# Editing a nanobody against a Cro/C1-type HTH protein

The target is a Cro/C1-type HTH DNA-binding domain-containing protein from Eubacteriales.

Target sequence: MSRTSEYKKEHDTKNIFYVKKYGKMHVCLAEIIERKHMTRNALARATDTRFEVVKKWYDDSITSIDLDVLARFCYVLDCKPEDLIKYQIEES

Starting nanobody, numbered sequentially: QVQLQESGGGLVQAGGSLRLSCAASGNTFSIRSRGWYRQAPGKEREFVAAIFAVDLTNYADSVKGRFTISRDNAKNTVYLQMNSLKPEDTAVYYCASGLPKYWGQGTQVTVSS

The predicted pose of the binder on its target:
């Protein structure tokens, strides 16, 4: 019989992703283009990507990734996906 | 691994020109960009010029209009054409690739007044 149904009715609100700090994805475009001496405008033109999209990557403010945009960035910047996006456990 | 070898350095009078070459060898299929950096005695290494995929280029302000970076993909070689040279351009010039990850050994450029 195990688990009481009263406690089970709240299990969706107690999903570990609501209560545990599991980290965040960090978008490292700013560091990479600054190191490679490229501007956001130049990258936007070179990859046929709207400047507003490049700016969100630069500001680390995107919440979803178009894989084709990621591929174009990797091609032009001569880097790998893992250089541009990193999983980090937050301490704060 | 990628190896980068610079050539074309030397002594030149102010106002003169030099052309540097950066030949790449090894697993060159995986590199699509190259940059030139320089370091004068007692100074930090500084950016000079870069060329990326789709032949996008960028230059340090101090060399714009005088230096031109270009690429020959068939030879895996990137060039730096340096015109109107000044004594301030005296430095060891380095080729780099990747993030950068790979560096050449450098070639000396000396511009006499």
């Amino acid at each position: 019989m195990s688990r009481t149904s009263e406690y089970k009715k709240e299990h969706d609100t107690k999903n570990i992703f609501y209560v545990k700090k599991y980290g965040k994805m960090h978008v490292c475009l700013a560091e990479i283009i600054e190191r490679k001496h490229m501007t956001r405008n130049a990258l936007a033109r070179a990859t046929d990507t709207r400047f507003e999209v490049v700016k969100k990557w630069y500001d680390d403010s995107i919440t979803s990734i178009d894989l084709d945009v990621l591929a174009r960035f990797c091609y032009v910047l001569d880097c790998k996906p893992e250089d541009l996006i990193k999983y980090q456990i937050e301490e704060s | 691994q990628v190896q980068l070898q610079e050539s074309g350095g030397g002594l030149v009078q102010a106002g003169g020109s030099l052309r540097l070459s950066c030949a790449a060898s090894g697993n060159t299929f995986s590199i699509r960009s190259r940059g030139w950096y320089r370091q004068a005695p007692g100074k930090e290494r500084e950016f000079v010029a870069a060329i990326f995929a789709v032949d996008l280029t960028n230059y340090a302000d101090s060399v714009k209009g005088r230096f031109t970076i270009s690429r020959d993909n068939a030879k895996n070689t990137v060039y730096l054409q340096m015109n109107s040279l000044k004594p301030e351009d005296t430095a060891v010039y380095y080729c780099a690739s990747g993030l950068p990850k790979y560096w050449g050994q450098g070639t000396q450029v000396t511009v006499s007044s």

All complexes here are computer models, and every binding outcome is a prediction drawn from them rather than a measurement.

## The CDR loops and the target's K36–M38 stretch

Q: Step 1 edits all three CDRs of the starting design, our first baseline. What do I31N, F52I and G98Y do?

A: They are predicted to impair binding, and the model cannot place the variant reliably. In the baseline, I31 grazes target D78, F52 rests on target K36 and M38, and G98's backbone hydrogen-bonds to K36. Losing the ring or crowding the glycine site could each be responsible.

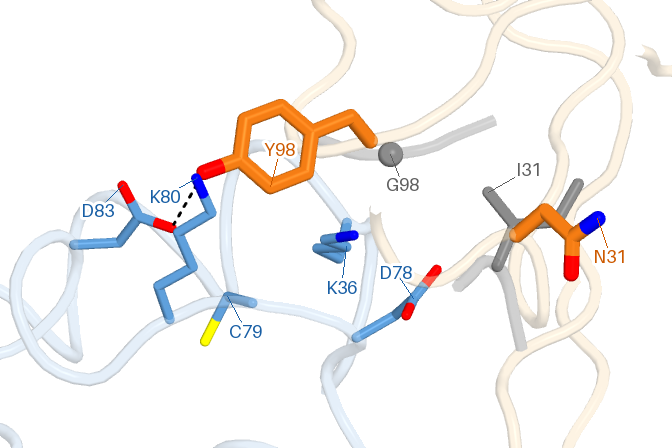
G98Y and I31N near target K36, D78 and K80, with old side chains gray, new ones orange and target residues blue. Only one of the repeated predictions is pictured each time, with dashes for its possible hydrogen bonds; the description keeps to bonds found in a majority of the models.

Q: Step 2 tries A53W in CDR2. How does the larger residue fare?

A: Computed binding goes down sharply, with no dependable pose. A53 sits against target Y75, where there is probably too little room for tryptophan.

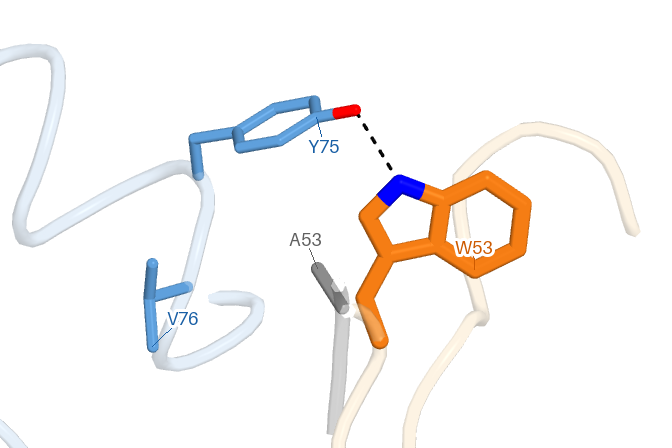
A53W beside target Y75 and V76.

Q: What happens in step 3, with F52Y and N58T in CDR2 and K101R in CDR3?

A: The predicted effect is positive, and this becomes the baseline. Y52 keeps phenylalanine's contacts and also reaches target V76 and L77. N58 hydrogen-bonded to the backbone of target H37, whereas T58 bonds to that of K36 and nestles against H37 and M38. Broader packing plausibly helps, while R101 lies near the like-charged target K80. No single edit can be credited.

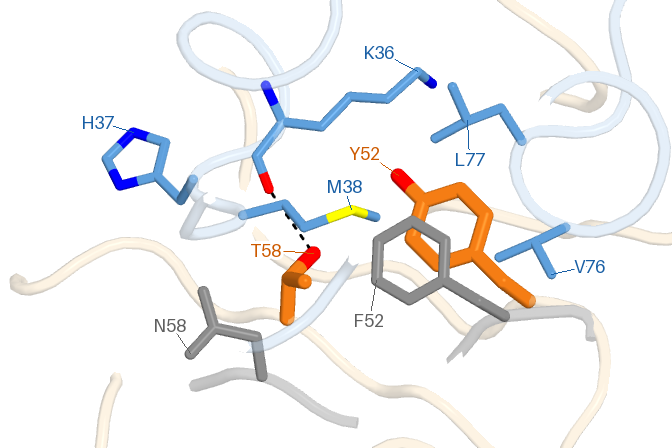
F52Y and N58T with target K36, H37, M38, V76 and L77.

## Around target D78 and K36

Q: Step 4 combines R32M and S33K in CDR1 with Y52I. What follows?

A: The variant underperforms badly in silico and finds no convincing pose. Baseline R32 forms a salt bridge with target D78 and hydrogen-bonds to the backbone of C74 and Y75, while S33 hydrogen-bonds to D78. Methionine cannot reproduce arginine's side-chain bonds, and the ring at 52 goes too, so several causes are possible.

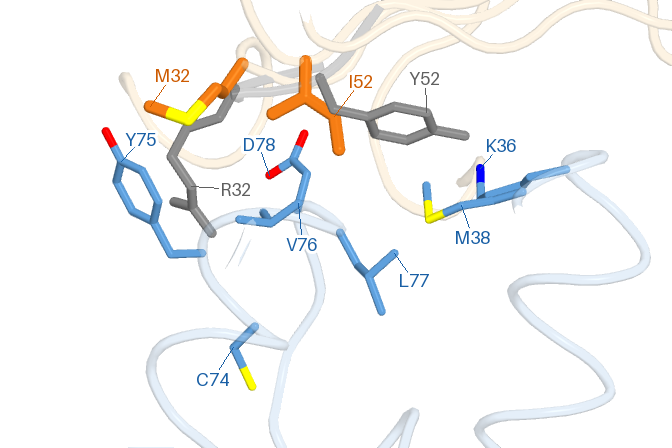
R32M and Y52I, laid onto the baseline's pose, near target K36, M38, Y75 and D78.

Q: In step 5, what does S97F do to CDR3?

A: It is predicted to weaken binding. S97 brushes target D78, but F97 finds no steady partner. Binder Y52 gains a hydrogen bond to target K36's backbone while T58 loses its own, and F47 and L99 lose some packing. The added bulk may shift its neighbours.

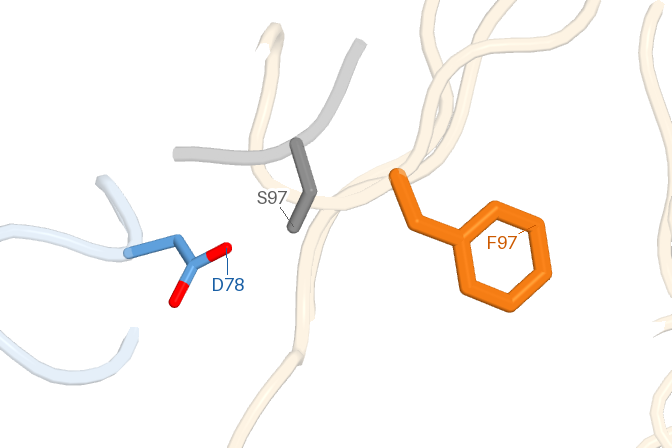
S97F near target D78.

Q: Step 6 makes the edit T58I. How does isoleucine compare with threonine?

A: Computed binding goes down. I58 still touches target H37 and M38 but has no hydroxyl to bond with K36's backbone. Binder Y52 picks up such a bond, yet F47 and L99 lose packing. Position 58 seems to benefit from a polar group.

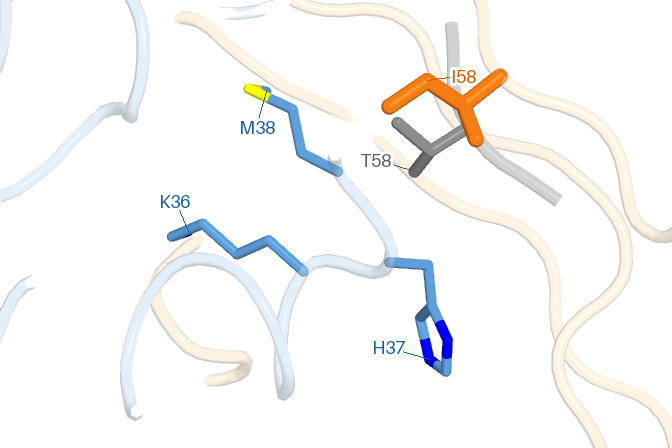
T58I with target K36, H37 and M38.

Q: What about S33L, Y52K and L56G, tried together in step 7?

A: The predicted effect is strongly negative, leaving the pose uncertain. S33L removes the hydroxyl that bonds to target D78, and L56G removes a side chain lying on target M38. Y52K puts a positive charge beside target K36 and a largely nonpolar patch. Any of these could contribute.

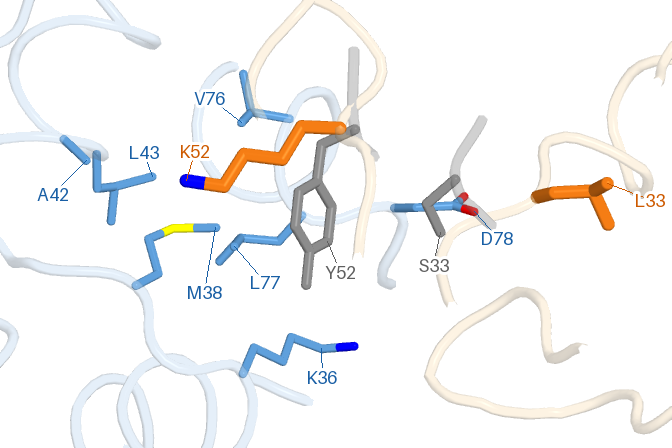
Y52K and S33L, laid onto the baseline's pose, near target K36, M38, L77 and D78.

Q: Step 8 brings S33D, Y59S and G98S. What is their net effect?

A: They are predicted to impair binding. D33 gains a salt bridge to target K36 but loses serine's hydrogen bonds to D78 and sits near that residue's like charge. S98 bonds to D78 in place of glycine's bond to K36, and S59 loses a glancing touch on target H37. Binder T58 also loses its hydrogen bond. The trade appears unfavorable overall, though S33D cannot be judged alone.

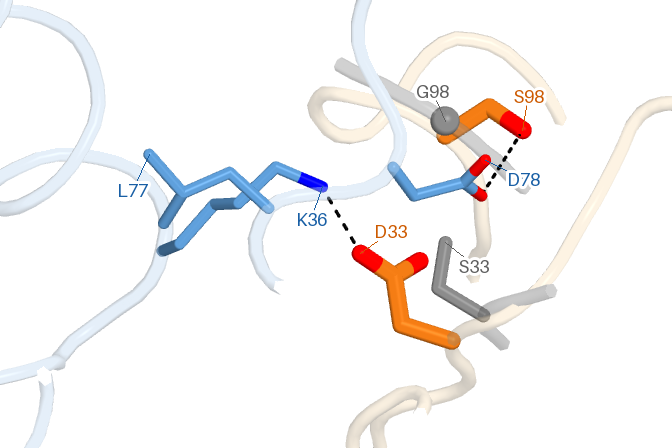
S33D and G98S with target K36, L77 and D78.

## Binder position 52 and the surrounding loops

Q: Step 9 pairs Y52N with L99I. How does the pair do?

A: Computed binding falls steeply, and no reliable complex emerges. Asparagine is small and polar for the surface Y52 covers. In CDR3, L99 lies against target I32, C79 and D83, and isoleucine's earlier branching may fit there less well. The two effects cannot be separated.

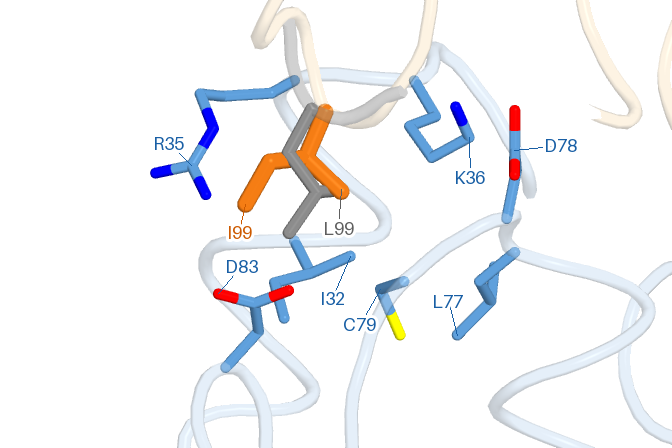
L99I among target I32, R35, C79 and D83.

Q: How do Y52V, Y59H and G98A fare in step 10?

A: They are predicted to weaken binding greatly, again without a trustworthy pose. Valine probably cannot span tyrosine's patch. Alanine may also constrain the backbone at 98, which bonds to target K36, whereas Y59 has only a marginal contact to lose.

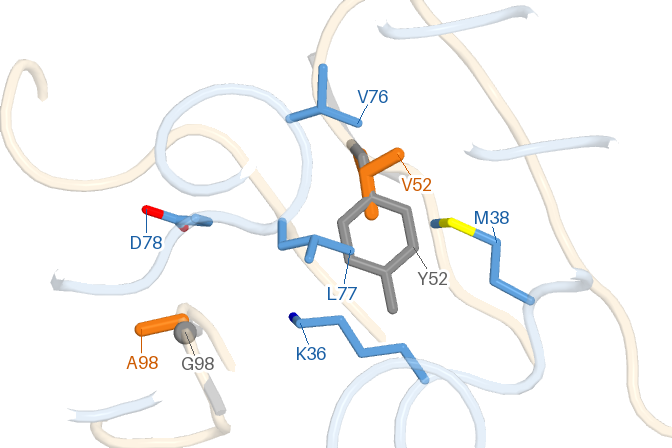
Y52V and G98A near target K36, M38, V76, L77 and D78.

Q: Step 11 stays within CDR2. What do Y52M, A53P and T58N produce?

A: The variant underperforms by a wide margin in silico. M52 retains target K36, M38 and L77 but loses V76, which P53 now touches along with Y75. N58 bonds to the backbone of target K36 and H37 but leaves M38. Binder F47 and V54 also lose packing. These modest shifts do not fully explain so large a drop.

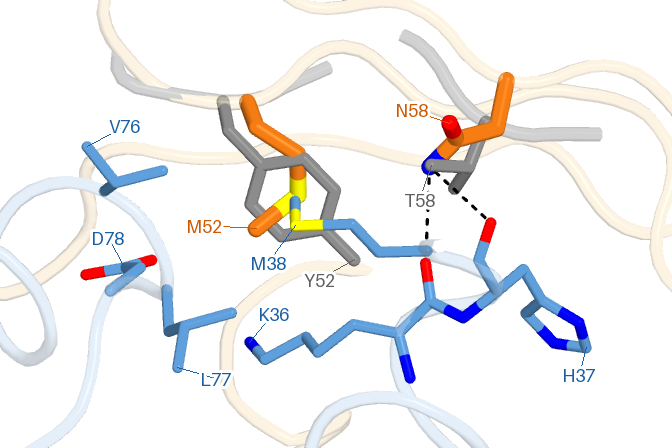
Y52M and T58N with target K36, H37, M38, V76 and L77.

Q: And if step 12 combines Y52M with S33K?

A: The predicted effect is heavily negative, with no settled pose. Lysine at 33 might pair with target D78, but it could also repel nearby K36. Since the ring at 52 is lost as well, lysine's share is unknown.

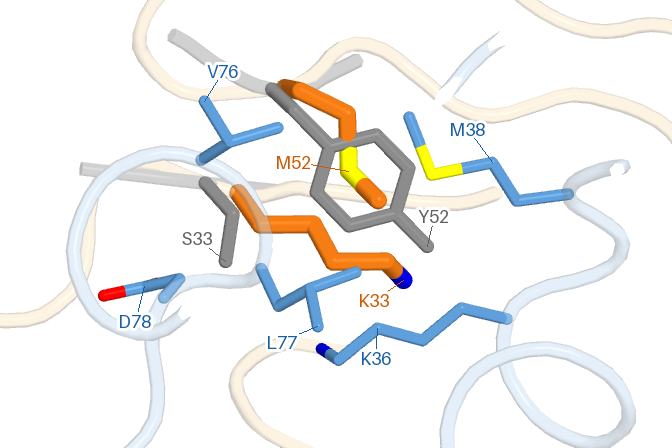
Y52M and S33K near target K36, M38 and D78.

## The interface near target R35, K36 and D78

Q: Step 13 tests R32F with S97T. What changes?

A: Computed binding goes down. F32 preserves the packing on target Y75 and D78 and the backbone hydrogen bond to D78. It loses the salt bridge and the bonds to the backbone of C74 and Y75. T97, like serine, only skims D78, so arginine's missing polar contacts are the likelier cause.

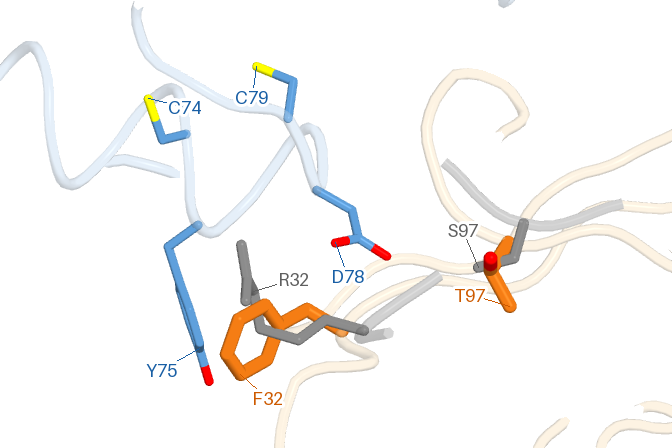
R32F and S97T with target C74, Y75 and D78.

Q: Step 14 introduces T28I in CDR1 and P100E in CDR3. What is the result?

A: The pair is predicted to improve binding and joins the baseline. Where P100 had no steady contact, E100 forms salt bridges with target R35 and K36. Binder L99 gains a backbone-to-backbone bond with target D78, while G98 and Y52 lose contacts with K36. Position 28 has no steady contact either way, so charge pairing is the likely explanation, though it is not tested alone.

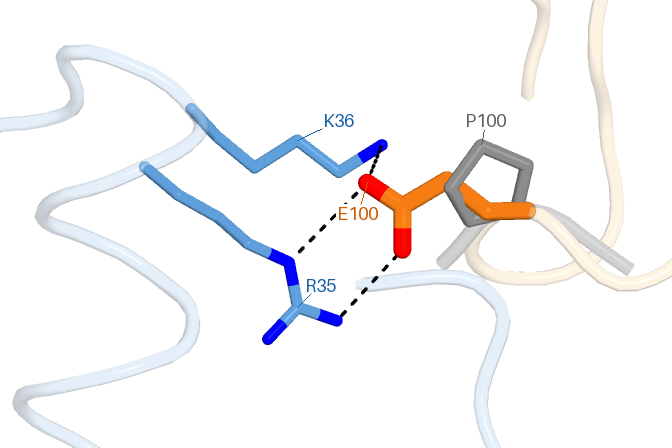
P100E with target R35 and K36.

Q: What does Y52L do by itself in step 15?

A: It is predicted to impair binding severely. In this baseline Y52 lies on target M38 and L77, while L52 touches K36 and M38. Binder Y37 loses a hydrogen bond to K36, V54 leaves target A46, and L99's new backbone bond disappears. This single edit suggests that being hydrophobic is not enough at 52, and that the ring helps seat the wider interface.

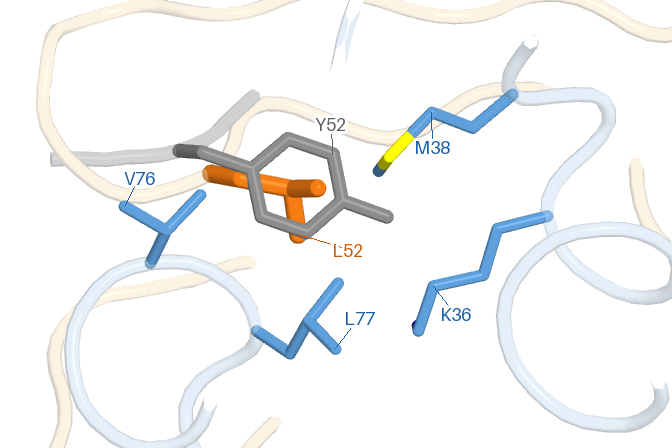
Y52L with target K36, M38, V76 and L77.

Q: Step 16 makes the edit S33E. How does it compare with the baseline?

A: It outperforms the baseline in silico and is kept. E33 gives up serine's side-chain bond to target D78 and sits near its like charge, but forms a salt bridge with target K36 as binder E100 loses its own. Unlike D33 in step 8, it retains the backbone bond to D78. Its extra length may allow both contacts, although the aspartate variant carried other edits.

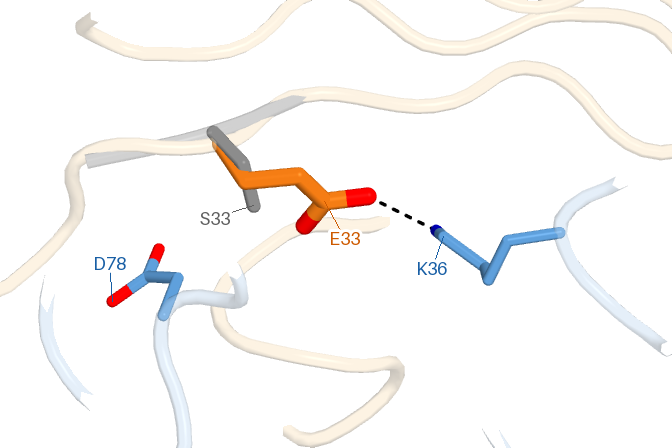
S33E with target K36 and D78.

## What this target wants from a binder

The best design carries T28I, S33E, F52Y, N58T, P100E and K101R. It is predicted to bind far better than the start, with a confidently modelled interface.

Final sequence: QVQLQESGGGLVQAGGSLRLSCAASGNIFSIRERGWYRQAPGKEREFVAAIYAVDLTTYADSVKGRFTISRDNAKNTVYLQMNSLKPEDTAVYYCASGLERYWGQGTQVTVSS

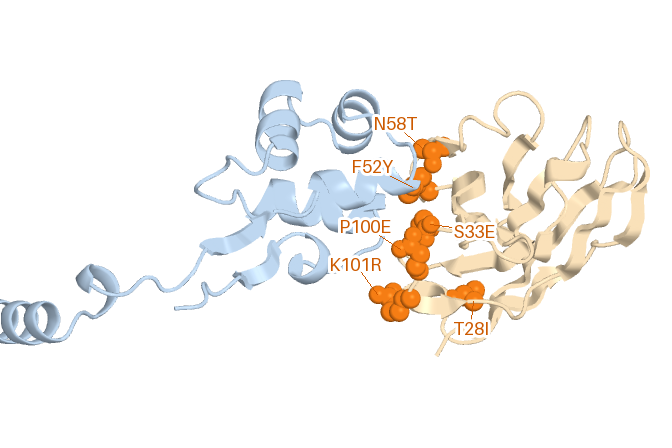
The final complex, with the target pale blue, the binder pale orange and side chains that differ from the start as orange spheres.

The predictions favor a binder that pairs charges and covers the nonpolar surface beside them. Arginine at 32 engages target D78 and the backbone of C74 and Y75, while glutamates at 33 and 100 meet target K36 and R35. An aromatic ring at 52, here tyrosine, lies over target K36 and M38, and every variant without one fares worse. Threonine at 58 combines packing with a hydrogen bond to the target backbone. G98 and L99 are worth keeping against target D78, I32 and C79, though their replacements are never tested alone.

The models argue against bulky rings at 53 and 97, a purely nonpolar side chain at 58 and, more tentatively, an uncharged residue at 32 or lysine at 33.